Nanobody variants against a thioesterase superfamily protein

The target is a thioesterase superfamily protein from Alphaproteobacteria.

Target sequence: MNLWLRVVAVIVSTFFRPRIPFSGDSVLRFRVWPHDLDINIHMNNARYMALMDLGRLDLIVRCGLWRRVLKDRWQPVIGAALVRFRRPLGPFQRFTLTSRVLGWDEKWLYIEHVLQSGATVACHAVVRGAFVAQGAVIPPQQVADLAGGGVSQPLPAWIAAWRDADRAFEPA

Starting nanobody, numbered sequentially: QLQLVESGGGLVQAGGSMRLSCAASGTISRYIMGWHRQAPGKQRELVAKIFGQGTDYDDSVKGRFTISRDNTKNTVYLQMNSLKVEDTAVYYCAAGQGWDDHWRYWGQGTQVTVSS

Computed backbone of the complex, before any changes:
Amino acid sequence: MNLWLRVVAVIVSTFFRPRIPFSGDSVLRFRVWPHDLDINIHMNNARYMALMDLGRLDLIVRCGLWRRVLKDRWQPVIGAALVRFRRPLGPFQRFTLTSRVLGWDEKWLYIEHVLQSGATVACHAVVRGAFVAQGAVIPPQQVADLAGGGVSQPLPAWIAAWRDADRAFEPA
Amino acid sequence: QLQLVESGGGLVQAGGSMRLSCAASGTISRYIMGWHRQAPGKQRELVAKIFGQGTDYDDSVKGRFTISRDNTKNTVYLQMNSLKVEDTAVYYCAAGQGWDDHWRYWGQGTQVTVSS
């Protein structure tokens, strides 16, 4: 079934939707289809992550970075994600994905994703990622400057705690 | 500290309409905002909530009540139509911190009385 139609629809619609600022909100609307479901008749956790990719794409296009990404062959990479699953999404349930740049440090851009049905949060994630071009990481401040984003908003305090915990994160 | 102040309550005849407002002392855009009500001798119950672009309603008010917000005025609204006597209650505005329904900040309430 139609992950491909969903991808194509997002790509097409992104170019017709108004520009947003670098720190603005991307809001995409979806419905749970049968091919999204796991054996427990709820939306598959891996599908949430795939939809988040579409949210980041919408941000890149609508904040004006996409021409530079194509011209300079910037490759987006994901360094880590913190994901909290709150409520399952059931068959045919409508939901939205809201994506936004929370801010950045010297190495990473932090992108928040919230999936919700009505006012009920189904999934909350923060992804840290970067762009790489020609073997080099593009500093996040340079990315923001190109998109007119100014200086980073202060990152939530828990991001620093996440970074500290991540340094201790090793295979058992 | 987020402070919430309700206004717009009063007396209305059954079948009538009323709009409640909740003014917040700070930015509300990242909070779950909700309206609760408490009739005399009953437990406080959630009537409607709003987060981002999404809304949820208690079944007893679906189709009759509409929650909305204006982030530039830090204000949440409850439009109440087709009011019934059983809608009589003190209505409270609340803000939930985090991503669940744990309501941390509460207003003082505004009385809504629906006469037959």

All structures and binding effects here are computed predictions rather than measurements.

Step 1. Q: The binder's F51, in CDR2, rests against target Q116, A119 and V121 and makes a backbone hydrogen bond to Q116. If we swap in F51L, does the binder hold on any differently? A: Yes, it is predicted to hold on better, and this variant becomes the parent sequence. Leucine keeps the Q116 and A119 contacts but gives up V121, while binder Q53 leaves target V27. A smaller, nonaromatic side chain may fit more comfortably.

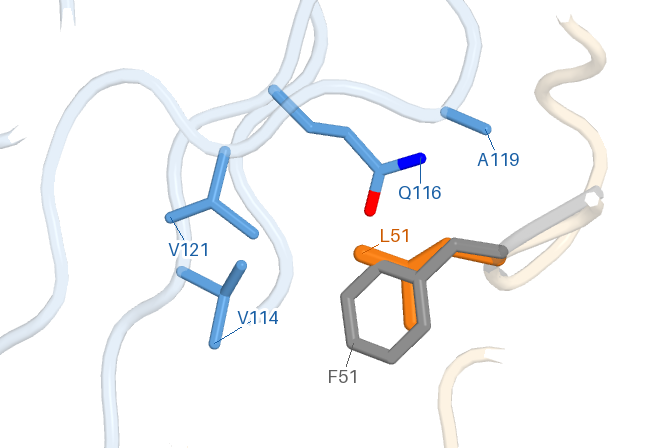
F51L beside target V114, Q116, A119 and V121, with the old side chain gray, the new one orange and target residues blue. These views use one predicted model apiece and draw its polar contacts as dashes; a bond that most other predictions lack is treated as absent in the text.

Step 2. Q: Binder L51 lies against target Q116 and A119. How does L51H alter the interaction? A: The modelled interaction is greatly diminished, so leucine stays. No reliable bound structure emerges, though a polar ring may be a poor substitute for leucine's nonpolar surface.

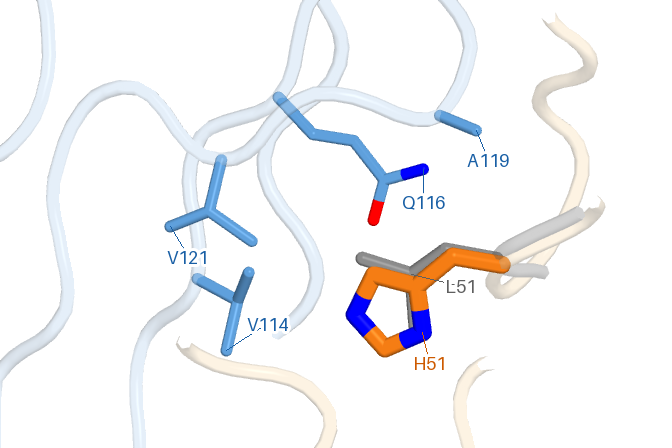
L51H with target V114, Q116, A119 and V121.

Step 3. Q: Binder R30, in CDR1, sits near another positive charge, target R100. Is the effect of R30I on affinity positive, negative or null? A: Strongly negative in the prediction, and the mutation is dropped. Isoleucine only grazes R100. Removing a like charge is not enough, perhaps because this charged patch needs a polar partner.

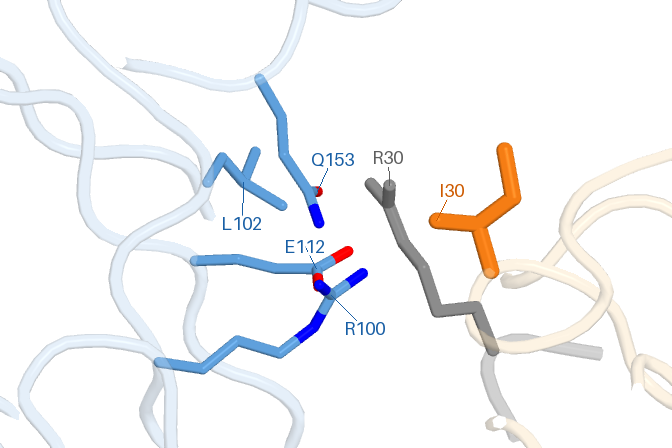
R30I with target R100, L102, E112 and Q153.

Step 4. Q: Binder S29, also in CDR1, has only marginal contact with target R100. Does S29K change the binder's hold? A: Yes, the computed hold is better, and K29 joins the parent sequence. The lysine forms a salt bridge with target D25. Its length and positive charge probably let it engage an acidic loop residue that serine cannot reach.

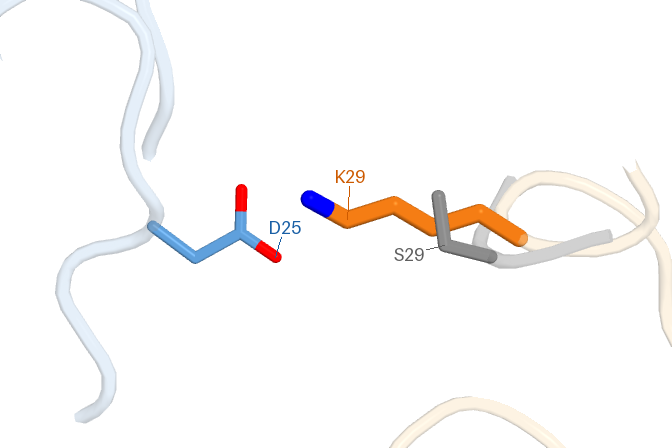
S29K with target D25.

Step 5. Q: Binder L51 contacts target Q116 and A119. State how L51Y alters the interaction. A: The predicted interaction is sharply diminished, and the parent sequence stands. The variant cannot be placed on the target with confidence. Like histidine, tyrosine brings a rigid ring with a polar group, which may suit this spot less than a compact aliphatic chain.

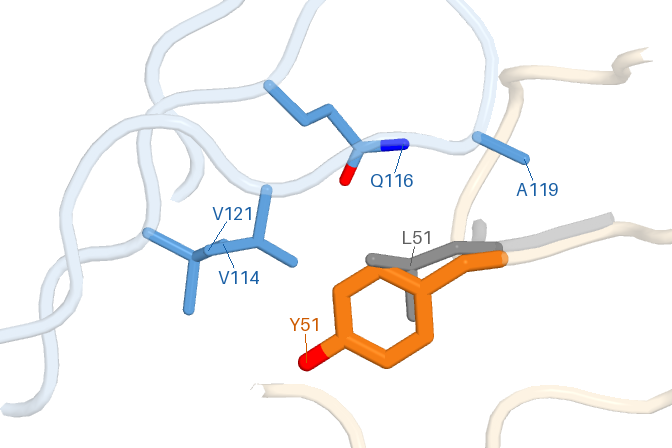
L51Y with target V114, Q116, A119 and V121.

Step 6. Q: Binder G96, in CDR3, makes no consistent target contact. Is the effect of G96K on affinity positive, negative or null? A: Positive, as modelled, and K96 is carried forward. Lysine has no consistent contact either, but its neighbors change partners. Binder G98 and W99 gain backbone hydrogen bonds to target R86 and R84, respectively, and W99 meets target W158, while binder D100 loses its salt bridge to R86. Replacing a flexible glycine may help indirectly by reshaping the loop.

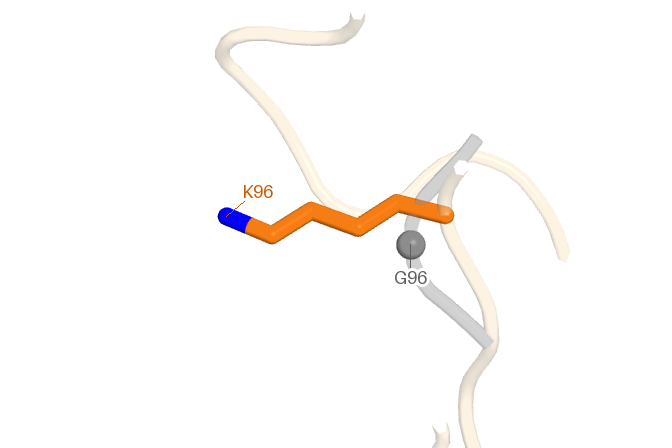
G96K, with no target residue near enough to draw.

Step 7. Q: Binder W99, in CDR3, nestles against target L82, R84, H124 and W158, hydrogen bonding with R84 and H124. With W99N, does the binder hold on any differently? A: Yes, it is predicted to lose much of its hold, so W99 stays. Asparagine lies instead by target T120 and V121, bonding to the V121 backbone. Binder K49, D56 and G98 lose hydrogen bonds, although K29 and D100 gain salt bridges to target D25 and R87. The broad indole ring probably anchors the binder's orientation.

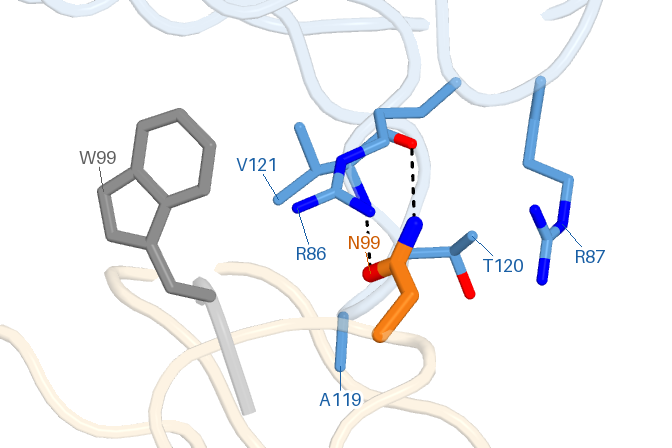
W99N, with the old binder laid onto the new pose, near target R86, R87, T120 and V121.

Step 8. Q: Binder G54, in CDR2, brushes target Q116, G118 and A119, and binder D100, in CDR3, has a backbone hydrogen bond to target R86. How does G54K + D100G alter the interaction? A: The computed interaction is greatly diminished, and neither mutation is kept. There is no trustworthy complex to inspect. Lysine might crowd the target loop, or glycine might loosen CDR3, but their effects cannot be separated.

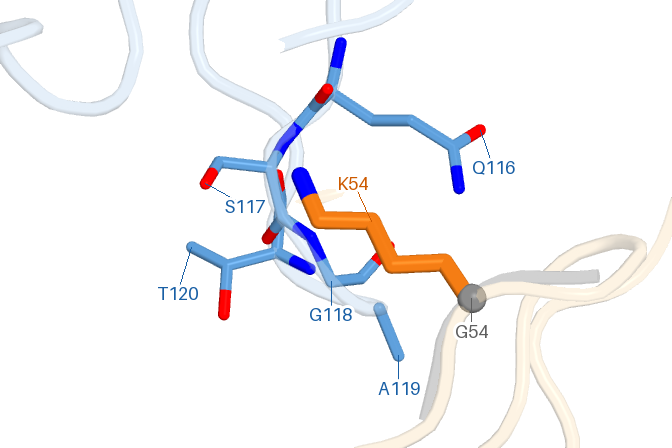
G54K, with the variant laid onto the earlier design's pose, beside target residues Q116 to T120.

Step 9. Q: Binder I32, in CDR1, lightly touches target A119 and V121. Is the effect of I32F on affinity positive, negative or null? A: The predicted effect is strongly negative, so I32 remains. Phenylalanine settles against V121, but hydrogen bonds from binder K49 to target T120 and from binder D100 to target R86 disappear. The larger ring may make its own contact at the cost of displacing others.

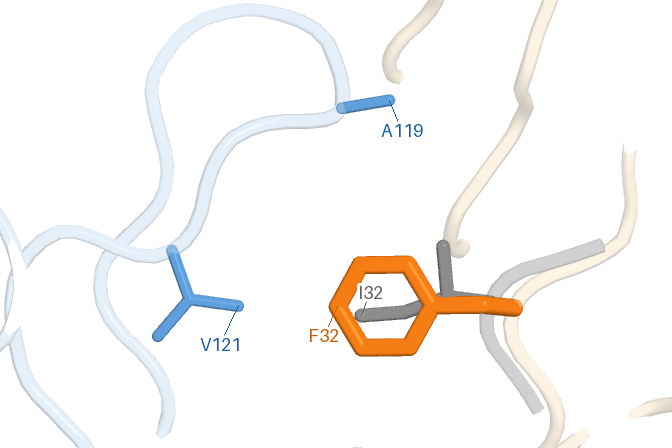
I32F with target A119 and V121.

Step 10. Q: In the binder's CDR2, L51 meets target Q116 and A119, while T55 skims target G118 and A119. If we swap in L51F + T55R, does the hold change? A: Yes, the modelled hold is far weaker, and the pair is set aside. Phenylalanine keeps leucine's contacts and adds target V114 and V121, while arginine stays as peripheral as threonine. These contacts do not explain the loss, and this step alone cannot assign it to either mutation.

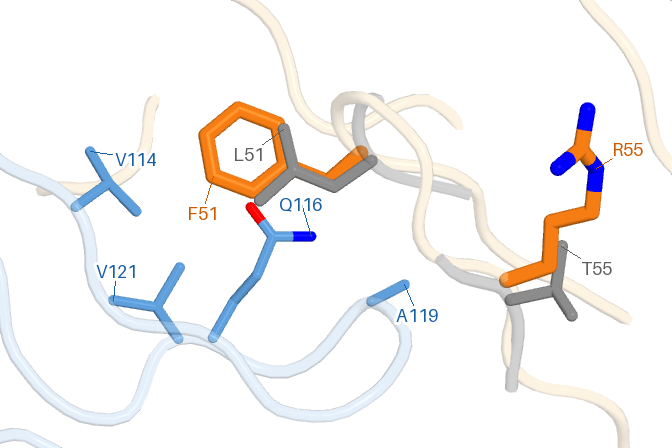
L51F + T55R with target V114, Q116, A119 and V121.

Step 11. Q: Binder D100 makes a backbone hydrogen bond to target R86. State how D100I alters the interaction. A: It is predicted to be much diminished, so aspartate stays. Isoleucine hardly reaches R86, whose backbone hydrogen bond with binder G98 passes to W99. W99 also leaves target W158, and binder D101 loses a salt bridge to target R84. A branched, hydrophobic residue seems to unsettle CDR3 beside these arginines.

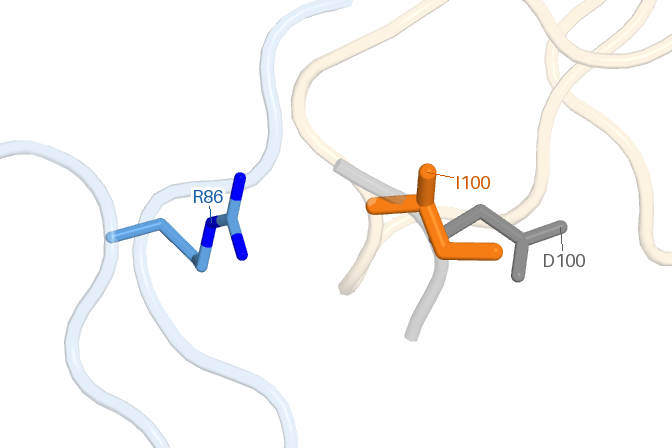
Binder D100I with target R86.

Step 12. Q: Binder D56, in CDR2, lies against target G118 and A119 and hydrogen bonds to the A119 and T120 backbone and the T120 side chain. Is the effect of D56W on affinity positive, negative or null? A: Strongly negative, as computed, and D56 is retained. Tryptophan makes only glancing contact with A119, and binder K49 also loses its bond to T120. The likely cause is that a bulky indole cannot accept hydrogen bonds as the small carboxylate does.

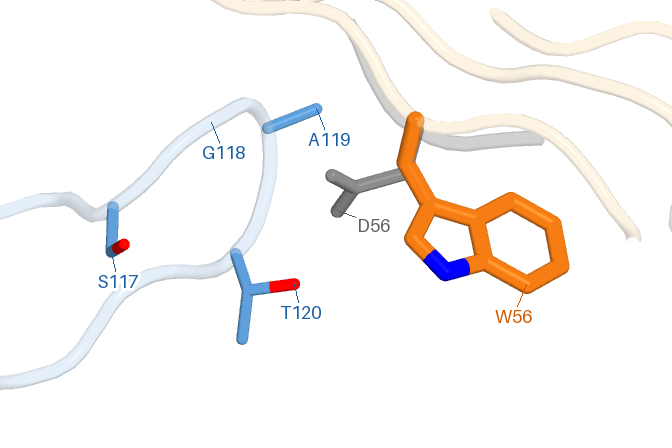
D56W with target S117, G118, A119 and T120.

Step 13. Q: Binder L51 still rests on target Q116 and A119. Does L51F alone change the hold? A: Yes, the predicted hold is far weaker, so leucine stays. Phenylalanine again adds target V114 and V121, and binder K29 regains a salt bridge to target D25 that had lapsed. In CDR3, W99 leaves target W158 and replaces G98 and D100 in bonding to target R86. The ring may therefore shift how the rest of the binder sits. It also suffices for a large loss without T55R.

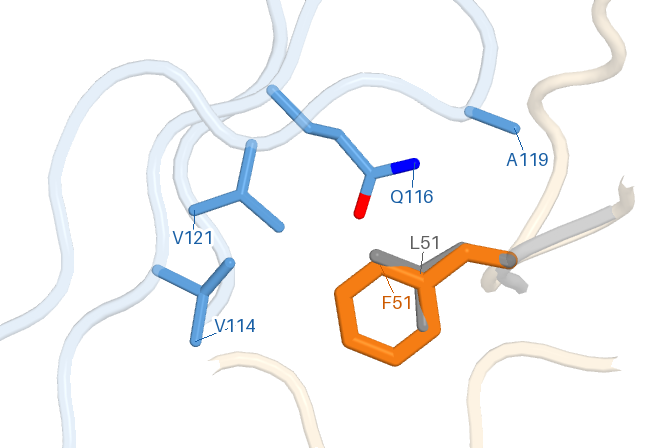
L51F with target V114, Q116, A119 and V121.

Step 14. Q: Binder K49, in CDR2, leans on target A119 and hydrogen bonds to target T120. How does K49M alter the interaction? A: The modelled interaction is diminished, and K49 stays. Methionine preserves the A119 contact but lacks the amino group that bonds to T120, which suggests that lysine's polar tip matters.

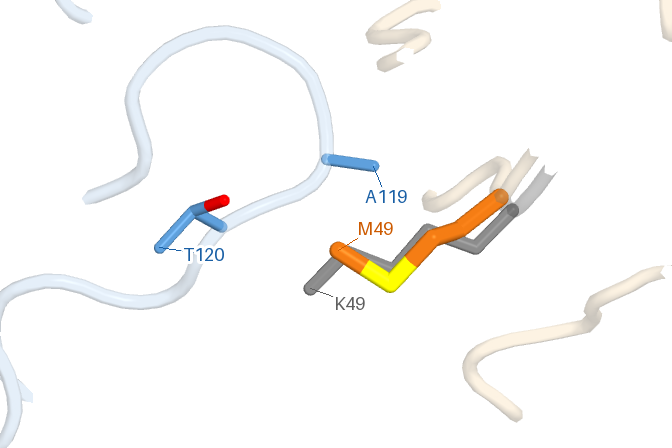
K49M with target A119 and T120.

Step 15. Q: Take the same binder K49, in contact with target A119 and T120. Is the effect of K49W on affinity positive, negative or null? A: Strongly negative in the prediction, leaving the parent sequence unchanged. No dependable binding arrangement is found. Tryptophan fares worse than methionine, possibly because it adds crowding to the loss of the amino group.

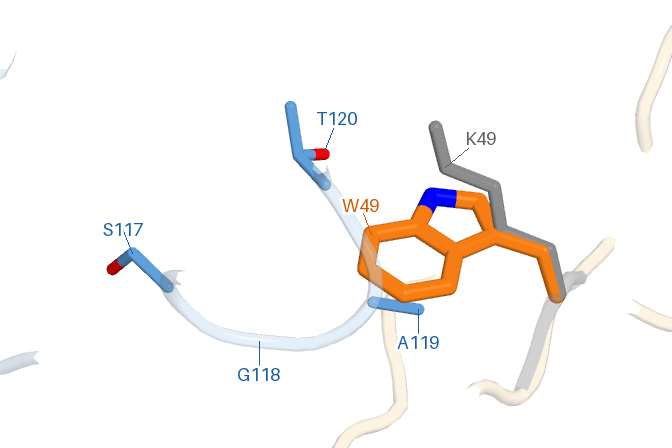
K49W, with the variant laid onto the earlier design's pose, beside target residues S117 to T120.

Step 16. Q: Binder R30 now forms a salt bridge with target D25 while lying against the like-charged target R100, and binder G98 has a backbone hydrogen bond to target R86. With R30H + G98P, does the binder hold on any differently? A: Yes, it is predicted to hold on better, and both mutations are kept. Histidine touches and hydrogen bonds to both D25 and R100. Proline keeps the R86 bond and adds contact with target V114, while binder W99 trades packing against target R84 for P156. Reduced repulsion and a stiffer CDR3 are both plausible reasons, but neither mutation is tested alone.

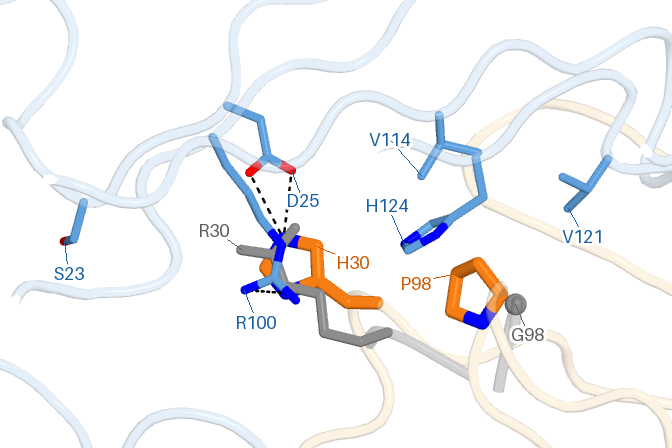
R30H + G98P with target D25, R100, V114, V121 and H124.

The highest-ranked variant carries S29K + R30H + F51L + G96K + G98P. It is predicted to bind far better than the starting nanobody, with a confidently modelled interface.

Final sequence: QLQLVESGGGLVQAGGSMRLSCAASGTIKHYIMGWHRQAPGKQRELVAKILGQGTDYDDSVKGRFTISRDNTKNTVYLQMNSLKVEDTAVYYCAAKQPWDDHWRYWGQGTQVTVSS

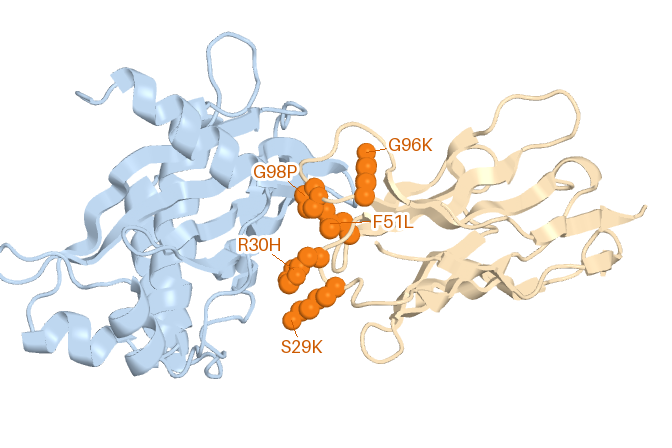
The final complex, with the target pale blue, the binder pale orange and side chains that differ from the start as orange spheres.

Against this target, the predictions favor a CDR2 that fits closely along target Q116 to T120. That means a compact aliphatic leucine at binder position 51, a hydrogen-bond donor such as lysine at 49 and a small acceptor such as aspartate at 56. In CDR3, they favor the large aromatic W99 against target H124, P156 and W158, with backbone hydrogen bonds and the acidic D101 engaging target R84 and R86. Binder K96 and D100 appear to support that loop indirectly.

In CDR1, polar residues are preferred near target D25 and R100. Binder H30 is favored together with P98 in CDR3, and K29 helps when introduced, although its salt bridge is not part of the final interface. The predictions argue against aromatic rings at binder positions 32, 49, 51 and 56, isoleucine at 30 or 100, a nonpolar tip at 49 and a small polar residue at 99. Extra local packing is a poor trade when it comes with lost contacts elsewhere.